The target is a bacterial P-II family nitrogen regulator: MKKIEAVIKPFKIDDVKDALGEMGIDGMTITEVKGHGRQKGHTELYRGAEYVVDFVPKVKIEMVVSEERVEEAVQAICAAARTGKVGDGKIFISPVEQVIRIRTGERDQDAI

The starting binder is a 112-residue nanobody: EVQLVESGGGLVQAGGSLRLSCVASGITSGMKAAAWYRQPPGNERDWVATIIKKGEIYADSVKGRFTVSRDNAKNTLYLQMNSLEPEDTATYYCWDYKLRIWGQGTLVTVSS

In silico complex, binder last:
Amino acid sequence: MKKIEAVIKPFKIDDVKDALGEMGIDGMTITEVKGHGRQKGHTELYRGAEYVVDFVPKVKIEMVVSEERVEEAVQAICAAARTGKVGDGKIFISPVEQVIRIRTGERDQDAI
Amino acid sequence: EVQLVESGGGLVQAGGSLRLSCVASGITSGMKAAAWYRQPPGNERDWVATIIKKGEIYADSVKGRFTVSRDNAKNTLYLQMNSLEPEDTATYYCWDYKLRIWGQGTLVTVSS
Repeated sequence: MKKIEAVIKPFKIDDVKDALGEMGIDGMTITEVKGHGRQKGHTELYRGAEYVVDFVPKVKIEMVVSEERVEEAVQAICAAARTGKVGDGKIFISPVEQVIRIRTGERDQDAI
Repeated sequence: EVQLVESGGGLVQAGGSLRLSCVASGITSGMKAAAWYRQPPGNERDWVATIIKKGEIYADSVKGRFTVSRDNAKNTLYLQMNSLEPEDTATYYCWDYKLRIWGQGTLVTVSS
């Protein structure tokens, strides 16, 4: 099993949710975050005061999927979230050792 | 019973074009999220393109040359292949993400 975490532009959240739903991936968690990366803060240098905008709002969407569904989830997220411009975000994929459904105690494949 | 049937493959010279079709039978709602894959002779099945409601994404090797589309009224997925190269020679498969089924494939041979 793998956890997928996608950090994307906030206005793309509904598009990504819908794309994953079209593929039958419904269980996900959303976190509001702020990011700093290639879309660096910029400064106004000409005759005015200088200040830097360091962090921009992003949304993190996370889900746990079986191994065979990882690539299709990535394809859906990329298709839905891409604008082609700086700040489209990143997808992080990590192993999950165990999943436990709190209500029932179901484990792993039965919990997802 | 639901089936996917690919067609439109054949022999074409390098630089030529082909249009593949994938017809879904036995469904009432059309294909929402679908993909094209290909299997070159003696190689593993490779992802080619994915289409969702609000977008498409392509493998780097076909970007700018191939276009995926669909006609929901006909329950048909298309792959327009332009500027074909000998390395595009493969059996092409369609995939429905919700139904999780493959077609039987259609062979494309690109001669040099």

The site is mostly helical. One stretch of the target contributes D15, D18, A19, E22 and M23, another runs from E68 to A80, and R82 sits in a loop just beyond. Together they offer small hydrophobic side chains amid mostly acidic ones. From the nanobody's CDR2, I52 rests on target A19, A79 and A80, while K54 pairs with target D15. From CDR3, Y97 lies against target M23 and E72, and R100 forms a salt bridge with that glutamate.

Nothing here has been measured, and every structure and outcome is a computational prediction. Each step mutates the parent sequence, meaning the best nanobody so far, and is judged against it. Residues are numbered sequentially along each chain, without an antibody numbering scheme.

What does Y97F do in CDR3?

Result: The mutation is predicted to be neutral. Phenylalanine keeps the packing on target M23 and E72 but lacks the hydroxyl that hydrogen-bonds to target Q75. Framework W47 picks up a bond to that glutamine, which may compensate.

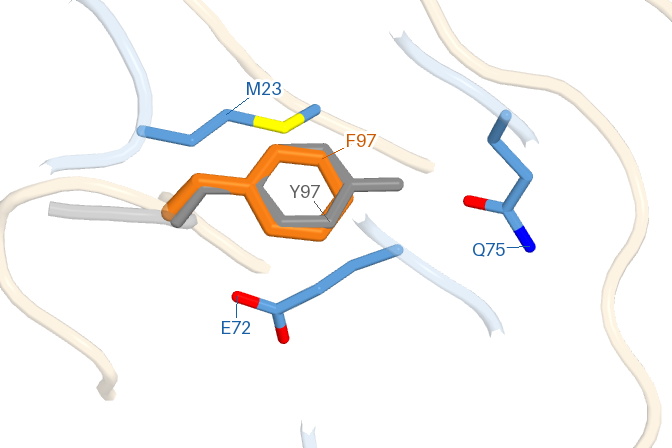
Y97F beside target M23, E72 and Q75, with the old side chain gray, the new one orange and target residues blue. Dashes in these pictures mark polar contacts in a single prediction; only those that persist from model to model count as bonds in the text.

What happens with K54S/Y97F, which adds a CDR2 mutation?

Result: No real change in binding is predicted. F97 behaves as before, while S54 touches target D15 without the lysine's salt bridge. Binder A33 and K53 lose contacts with target E22, and binder K63 no longer sits near the like-charged target R82. The D15 salt bridge appears dispensable here.

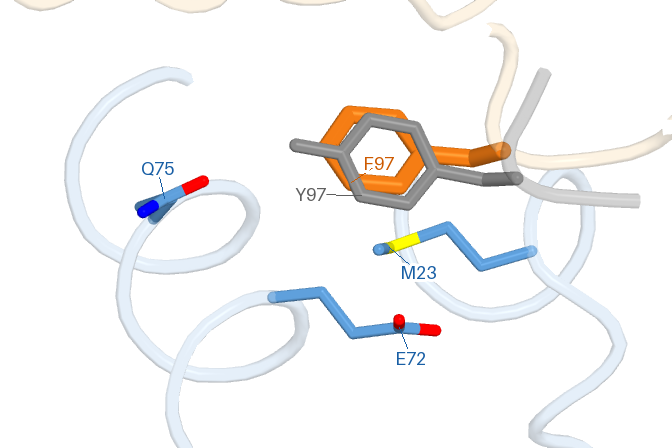
Y97F with target M23, E72 and Q75.

How does G55N/Y97W fare?

Result: The pair is predicted to be strongly deleterious. In the parent, CDR2's G55 grazes target A79 and Y97 fits against target M23, E72 and Q75. The variant cannot be placed with confidence. Tryptophan may be too bulky, but the asparagine could also be responsible.

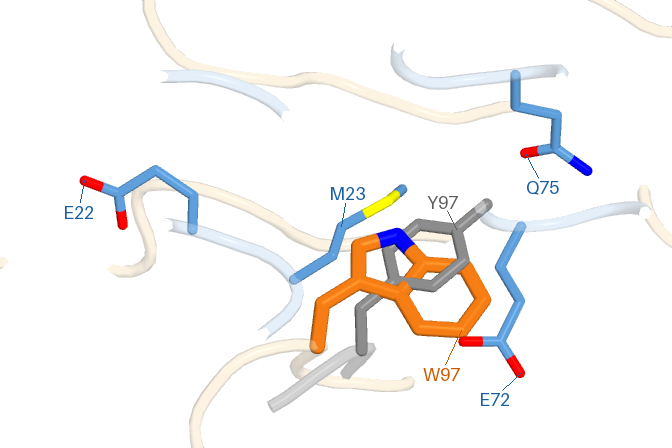
Y97W with target E22, M23, E72 and Q75.

What about K32L in CDR1?

Result: Predicted binding stays about the same. The lysine hardly reaches target E22, whereas leucine packs against it, and binder W47 gains a hydrogen bond to target Q75. These extra contacts bring no clear advantage.

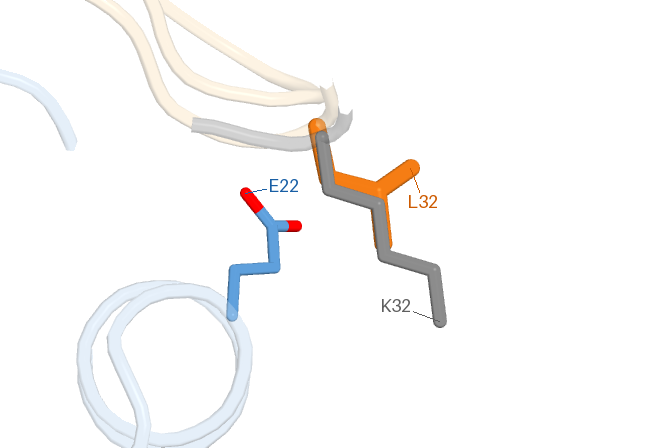
K32L next to target E22.

And A33W, one position along?

Result: This mutation is predicted to destabilize the complex severely. The alanine sits directly against target E22 and M23, and with tryptophan no reliable binding mode emerges. There is probably too little room here for a large ring.

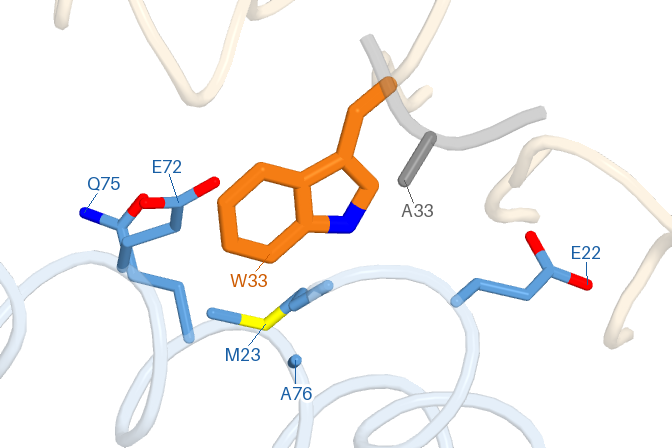
A33W with target E22, M23, E72, Q75 and A76.

What is the effect of I52V in CDR2?

Result: It is predicted to strengthen binding greatly, and the variant becomes the parent sequence. Valine keeps the contacts with target A19, A79 and A80 and adds target A76. Binder K54 now packs on target D15, although binder A33 loses its packing and T50 its hydrogen bond to target Q75. Alanines make a shallow hydrophobic surface, and a side chain one carbon smaller plausibly lets the loop settle onto it more snugly.

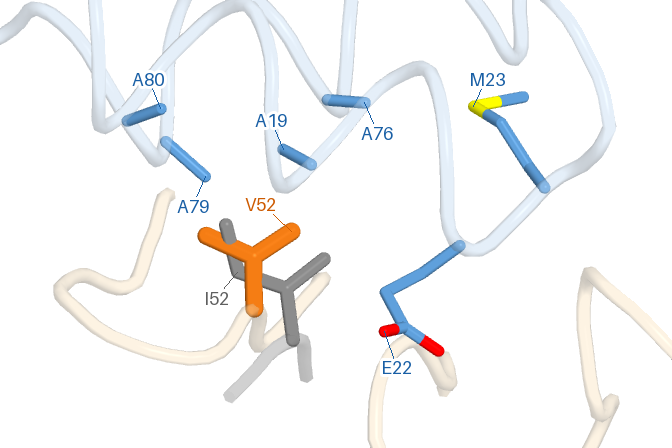
I52V with target A19, E22, M23, A76, A79 and A80.

What comes of K53R/L99R, in CDR2 and CDR3?

Result: The prediction is neutral. Where K53 only brushes target D18, arginine packs against it and forms a salt bridge. Position 99 makes no lasting contact either way. Binder I57 gains target Q75 while V52 loses target A76, so gains and losses may cancel.

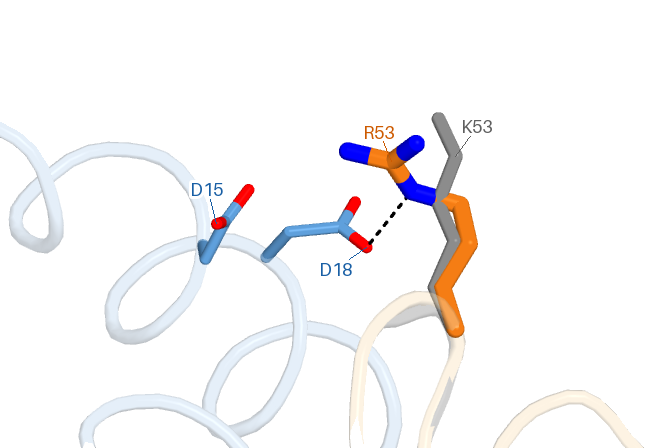
K53R with target D15 and D18.

How does CDR3 respond to Y97T/K98S?

Result: Binding is predicted to weaken sharply. Threonine retains target M23 but loses E72 and Q75, and serine gives up the lysine's faint contact with target E22 and M23. The nanobody docks differently. Losing the ring is a plausible cause, though this pair cannot separate the two mutations.

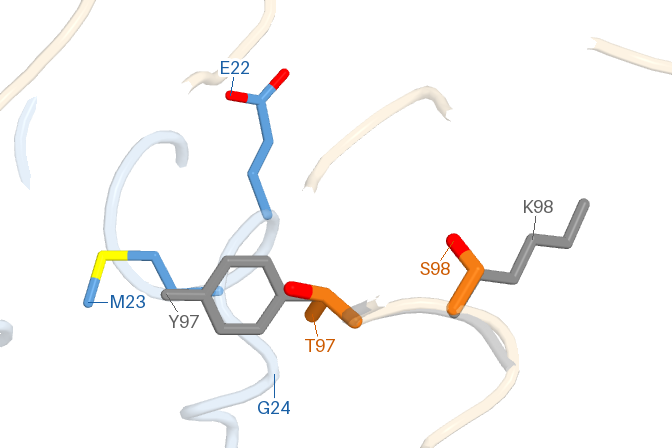
Y97T/K98S with target E22, M23 and G24, the parent overlaid on the variant's pose.

What does G55I/Y97H do?

Result: The combination is predicted to be neutral. Histidine packs on target M23 and hydrogen-bonds to its backbone and to target E72, while I55 packs on target A79, which glycine only skims. The pose shifts, with binder W47 gaining target E71 and E72 and binder V52 losing target A19. Like phenylalanine, histidine offers a flat ring, which may be why it is tolerated.

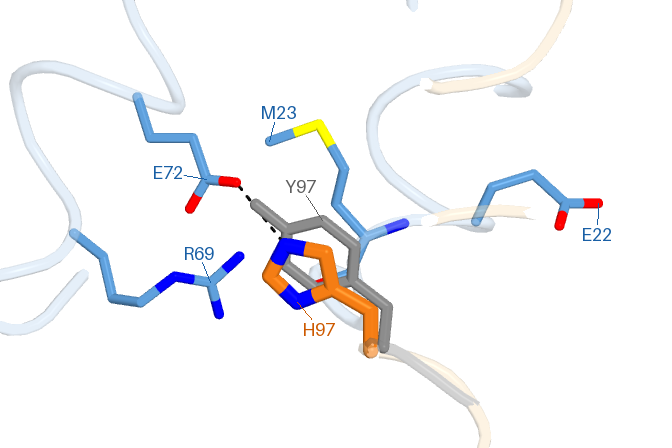
Y97H with target E22, M23, R69 and E72, the parent overlaid on the variant's pose.

How about E56T/Y97K, in CDR2 and CDR3?

Result: A large destabilization of the complex is predicted. K97 keeps target M23 and forms a salt bridge with target E72, but it loses Q75 and approaches the positive R69. T56 loses the glutamate's slight contact with target A79, and the binding mode changes. A new salt bridge evidently does not guarantee a better design.

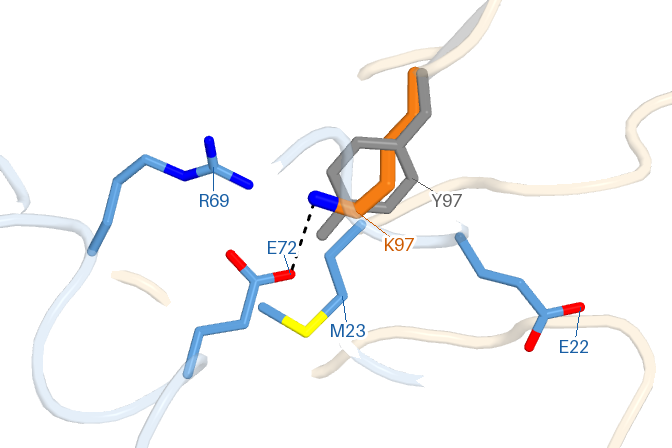
Y97K with target E22, M23, R69 and E72, the parent overlaid on the variant's pose.

And G55S/Y97R?

Result: These mutations are predicted to be highly deleterious. The nanobody takes another pose, with R97 against target M23 and G24 and without the tyrosine's contacts to target E72 and Q75. S55 loses the light touch on target A79. A long, flexible cation may be a poor substitute for a ring, although the serine's share is unknown.

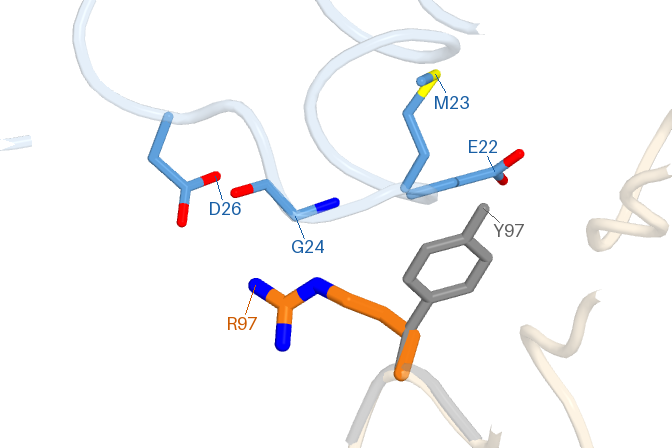
Y97R with target E22, M23, G24 and D26, the parent overlaid on the variant's pose.

What happens with T50H/R100Y, in CDR2 and CDR3?

Result: Predicted binding is much weaker. T50 packs on target Q75 in the parent, whereas H50 packs on and hydrogen-bonds to target E72 in a different pose. Y100 makes no stable contact, so the arginine's salt bridge to target E72 disappears, along with its unfavorable closeness to target R69. Either the added bulk at 50 or the lost charge at 100 could be responsible.

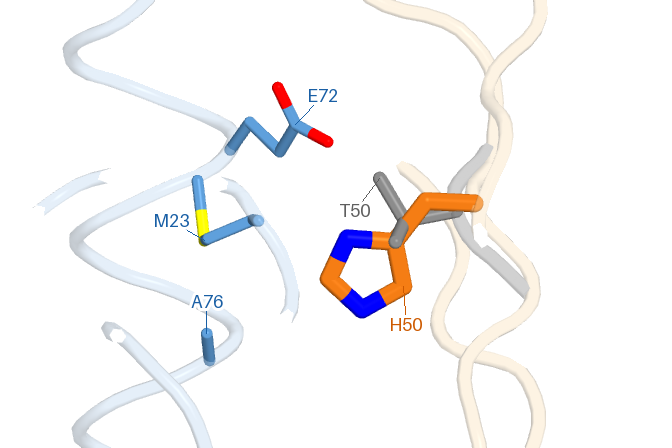
T50H with target M23, E72 and A76, the parent overlaid on the variant's pose.

What does Y97N do on its own?

Result: It is predicted to weaken binding clearly. Asparagine still touches target M23 and hydrogen-bonds to the backbone of target E22, but the E72 and Q75 contacts vanish and the nanobody repositions. This single mutation supports the idea that a ring at 97 helps span the two target helices.

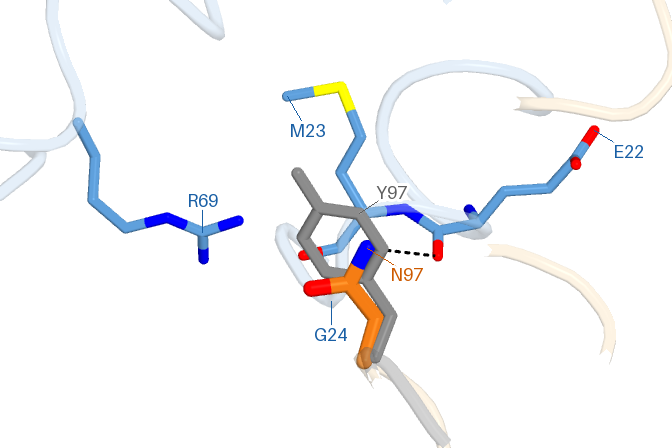
Y97N with target E22, M23, G24 and R69, the parent overlaid on the variant's pose.

How does E56T/I57D play out in CDR2?

Result: The pair is predicted to be clearly beneficial and joins I52V in the parent sequence. D57 gives up the isoleucine's contact with target C78, keeps A79 and forms a salt bridge with target R82. Position 56 only grazes target A79, before and after. Binder T50 also gains packing on target A79, K53 a salt bridge to target D18, and W95 packing on target E72. Matching R82 with an acid is an appealing explanation, but I57D is not tested alone.

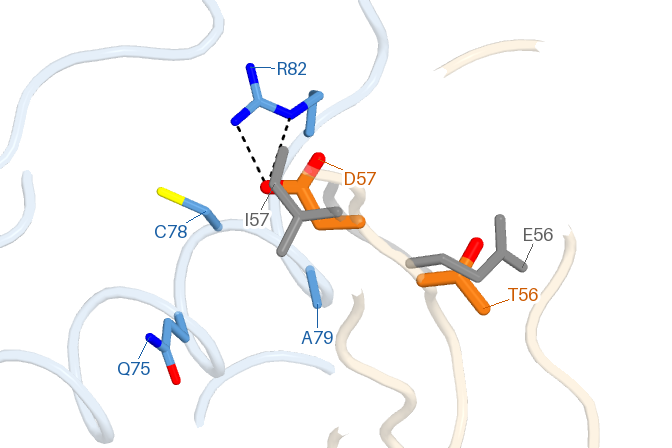
E56T/I57D with target Q75, C78, A79 and R82.

What about G55D in the same loop?

Result: The mutation is predicted to destabilize the complex strongly. Glycine lies at the edge of target A79, and the aspartate variant has no dependable placement. Size alone is an unlikely reason, since isoleucine was tolerated alongside Y97H in an earlier parent. A charge beside the hydrophobic patch may be the problem.

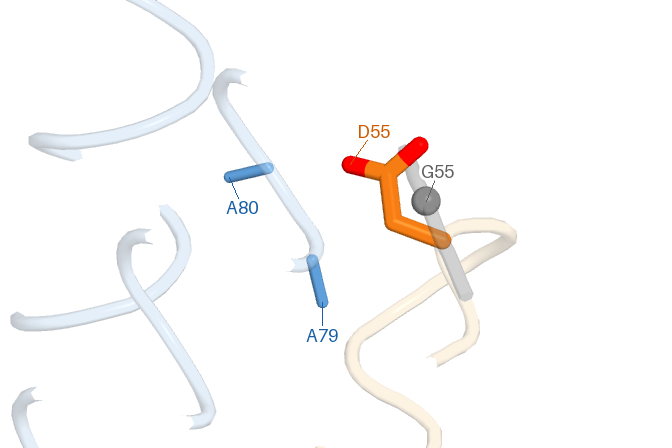
G55D with target A79 and A80.

What is the effect of T28S in CDR1?

Result: It is predicted to be neutral. Neither threonine nor serine holds a contact with the target, so removing a methyl group here has little to act on.

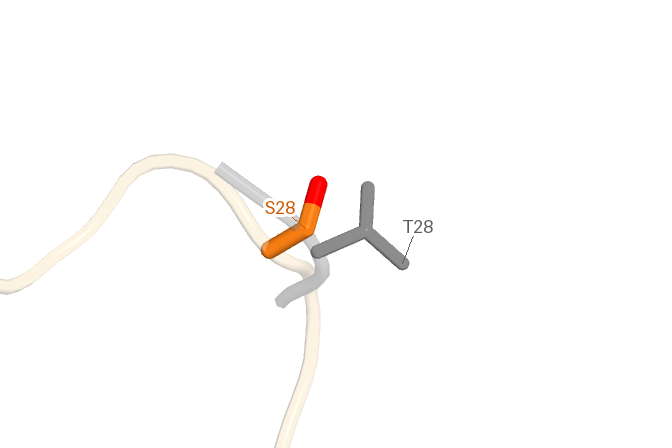
T28S, with no target residue close enough to draw.

And M31L, also in CDR1?

Result: The complex is predicted to be about as stable as before. Neither side chain engages the target consistently. Nearby, binder A33 gains packing on target M23, to no evident benefit.

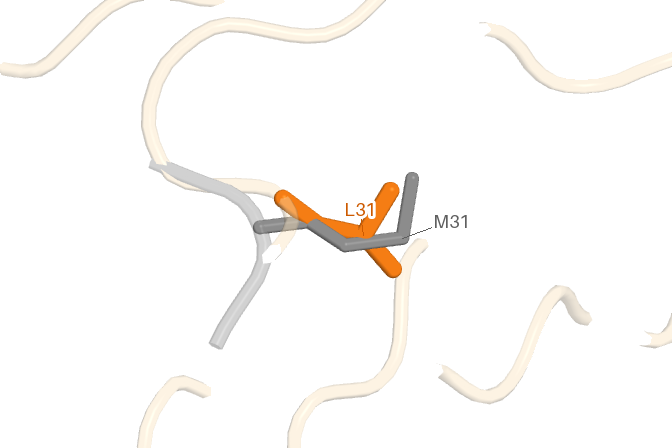
M31L, with no target residue close enough to draw.

What does M31L/K98G do?

Result: Again, the predicted effect is neutral. L31 stays out of the interface, and G98 only skims target E22 and M23, where lysine packed on M23. Binder K53 loses its salt bridge to target D18, and Y97 its backbone hydrogen bond to target R69. The lysine at 98 thus looks dispensable, which points toward Y97T as the likelier source of the earlier Y97T/K98S loss.

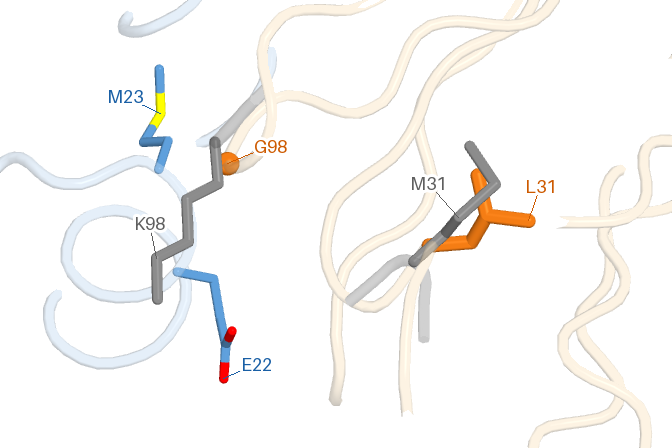
M31L/K98G with target E22 and M23.

The best design overall carries I52V/E56T/I57D. It has a confidently modelled interface and is predicted to bind far better than the starting nanobody: EVQLVESGGGLVQAGGSLRLSCVASGITSGMKAAAWYRQPPGNERDWVATIVKKGTDYADSVKGRFTVSRDNAKNTLYLQMNSLEPEDTATYYCWDYKLRIWGQGTLVTVSS

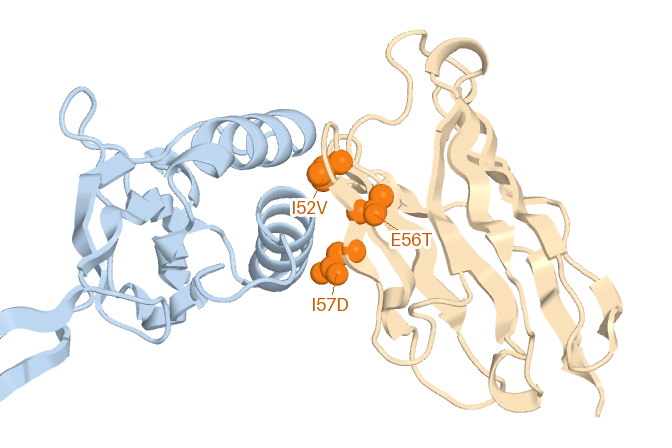
The final complex, with the target pale blue, the binder pale orange and side chains that differ from the start shown as orange spheres.

So what does this target want from a binder? The predictions favor a compact hydrophobic residue at binder position 52, where valine covers target A19, A76, A79 and A80. They favor a single aromatic ring at 97, against target M23 and E72. Tyrosine and phenylalanine serve about equally, and histidine is tolerated alongside G55I. They also favor D57, introduced together with T56, facing target R82. R100 opposite target E72 is worth keeping, though its contribution is never isolated, while the salt bridges to target D15 and D18 seem less important.

The predictions argue against a bulky residue at binder position 33, aspartate at 55, and the T50H/R100Y combination. Every variant without a ring at 97 also fares worse, though most carry a second mutation. On this surface, close fit appears to count for more than simply adding contacts.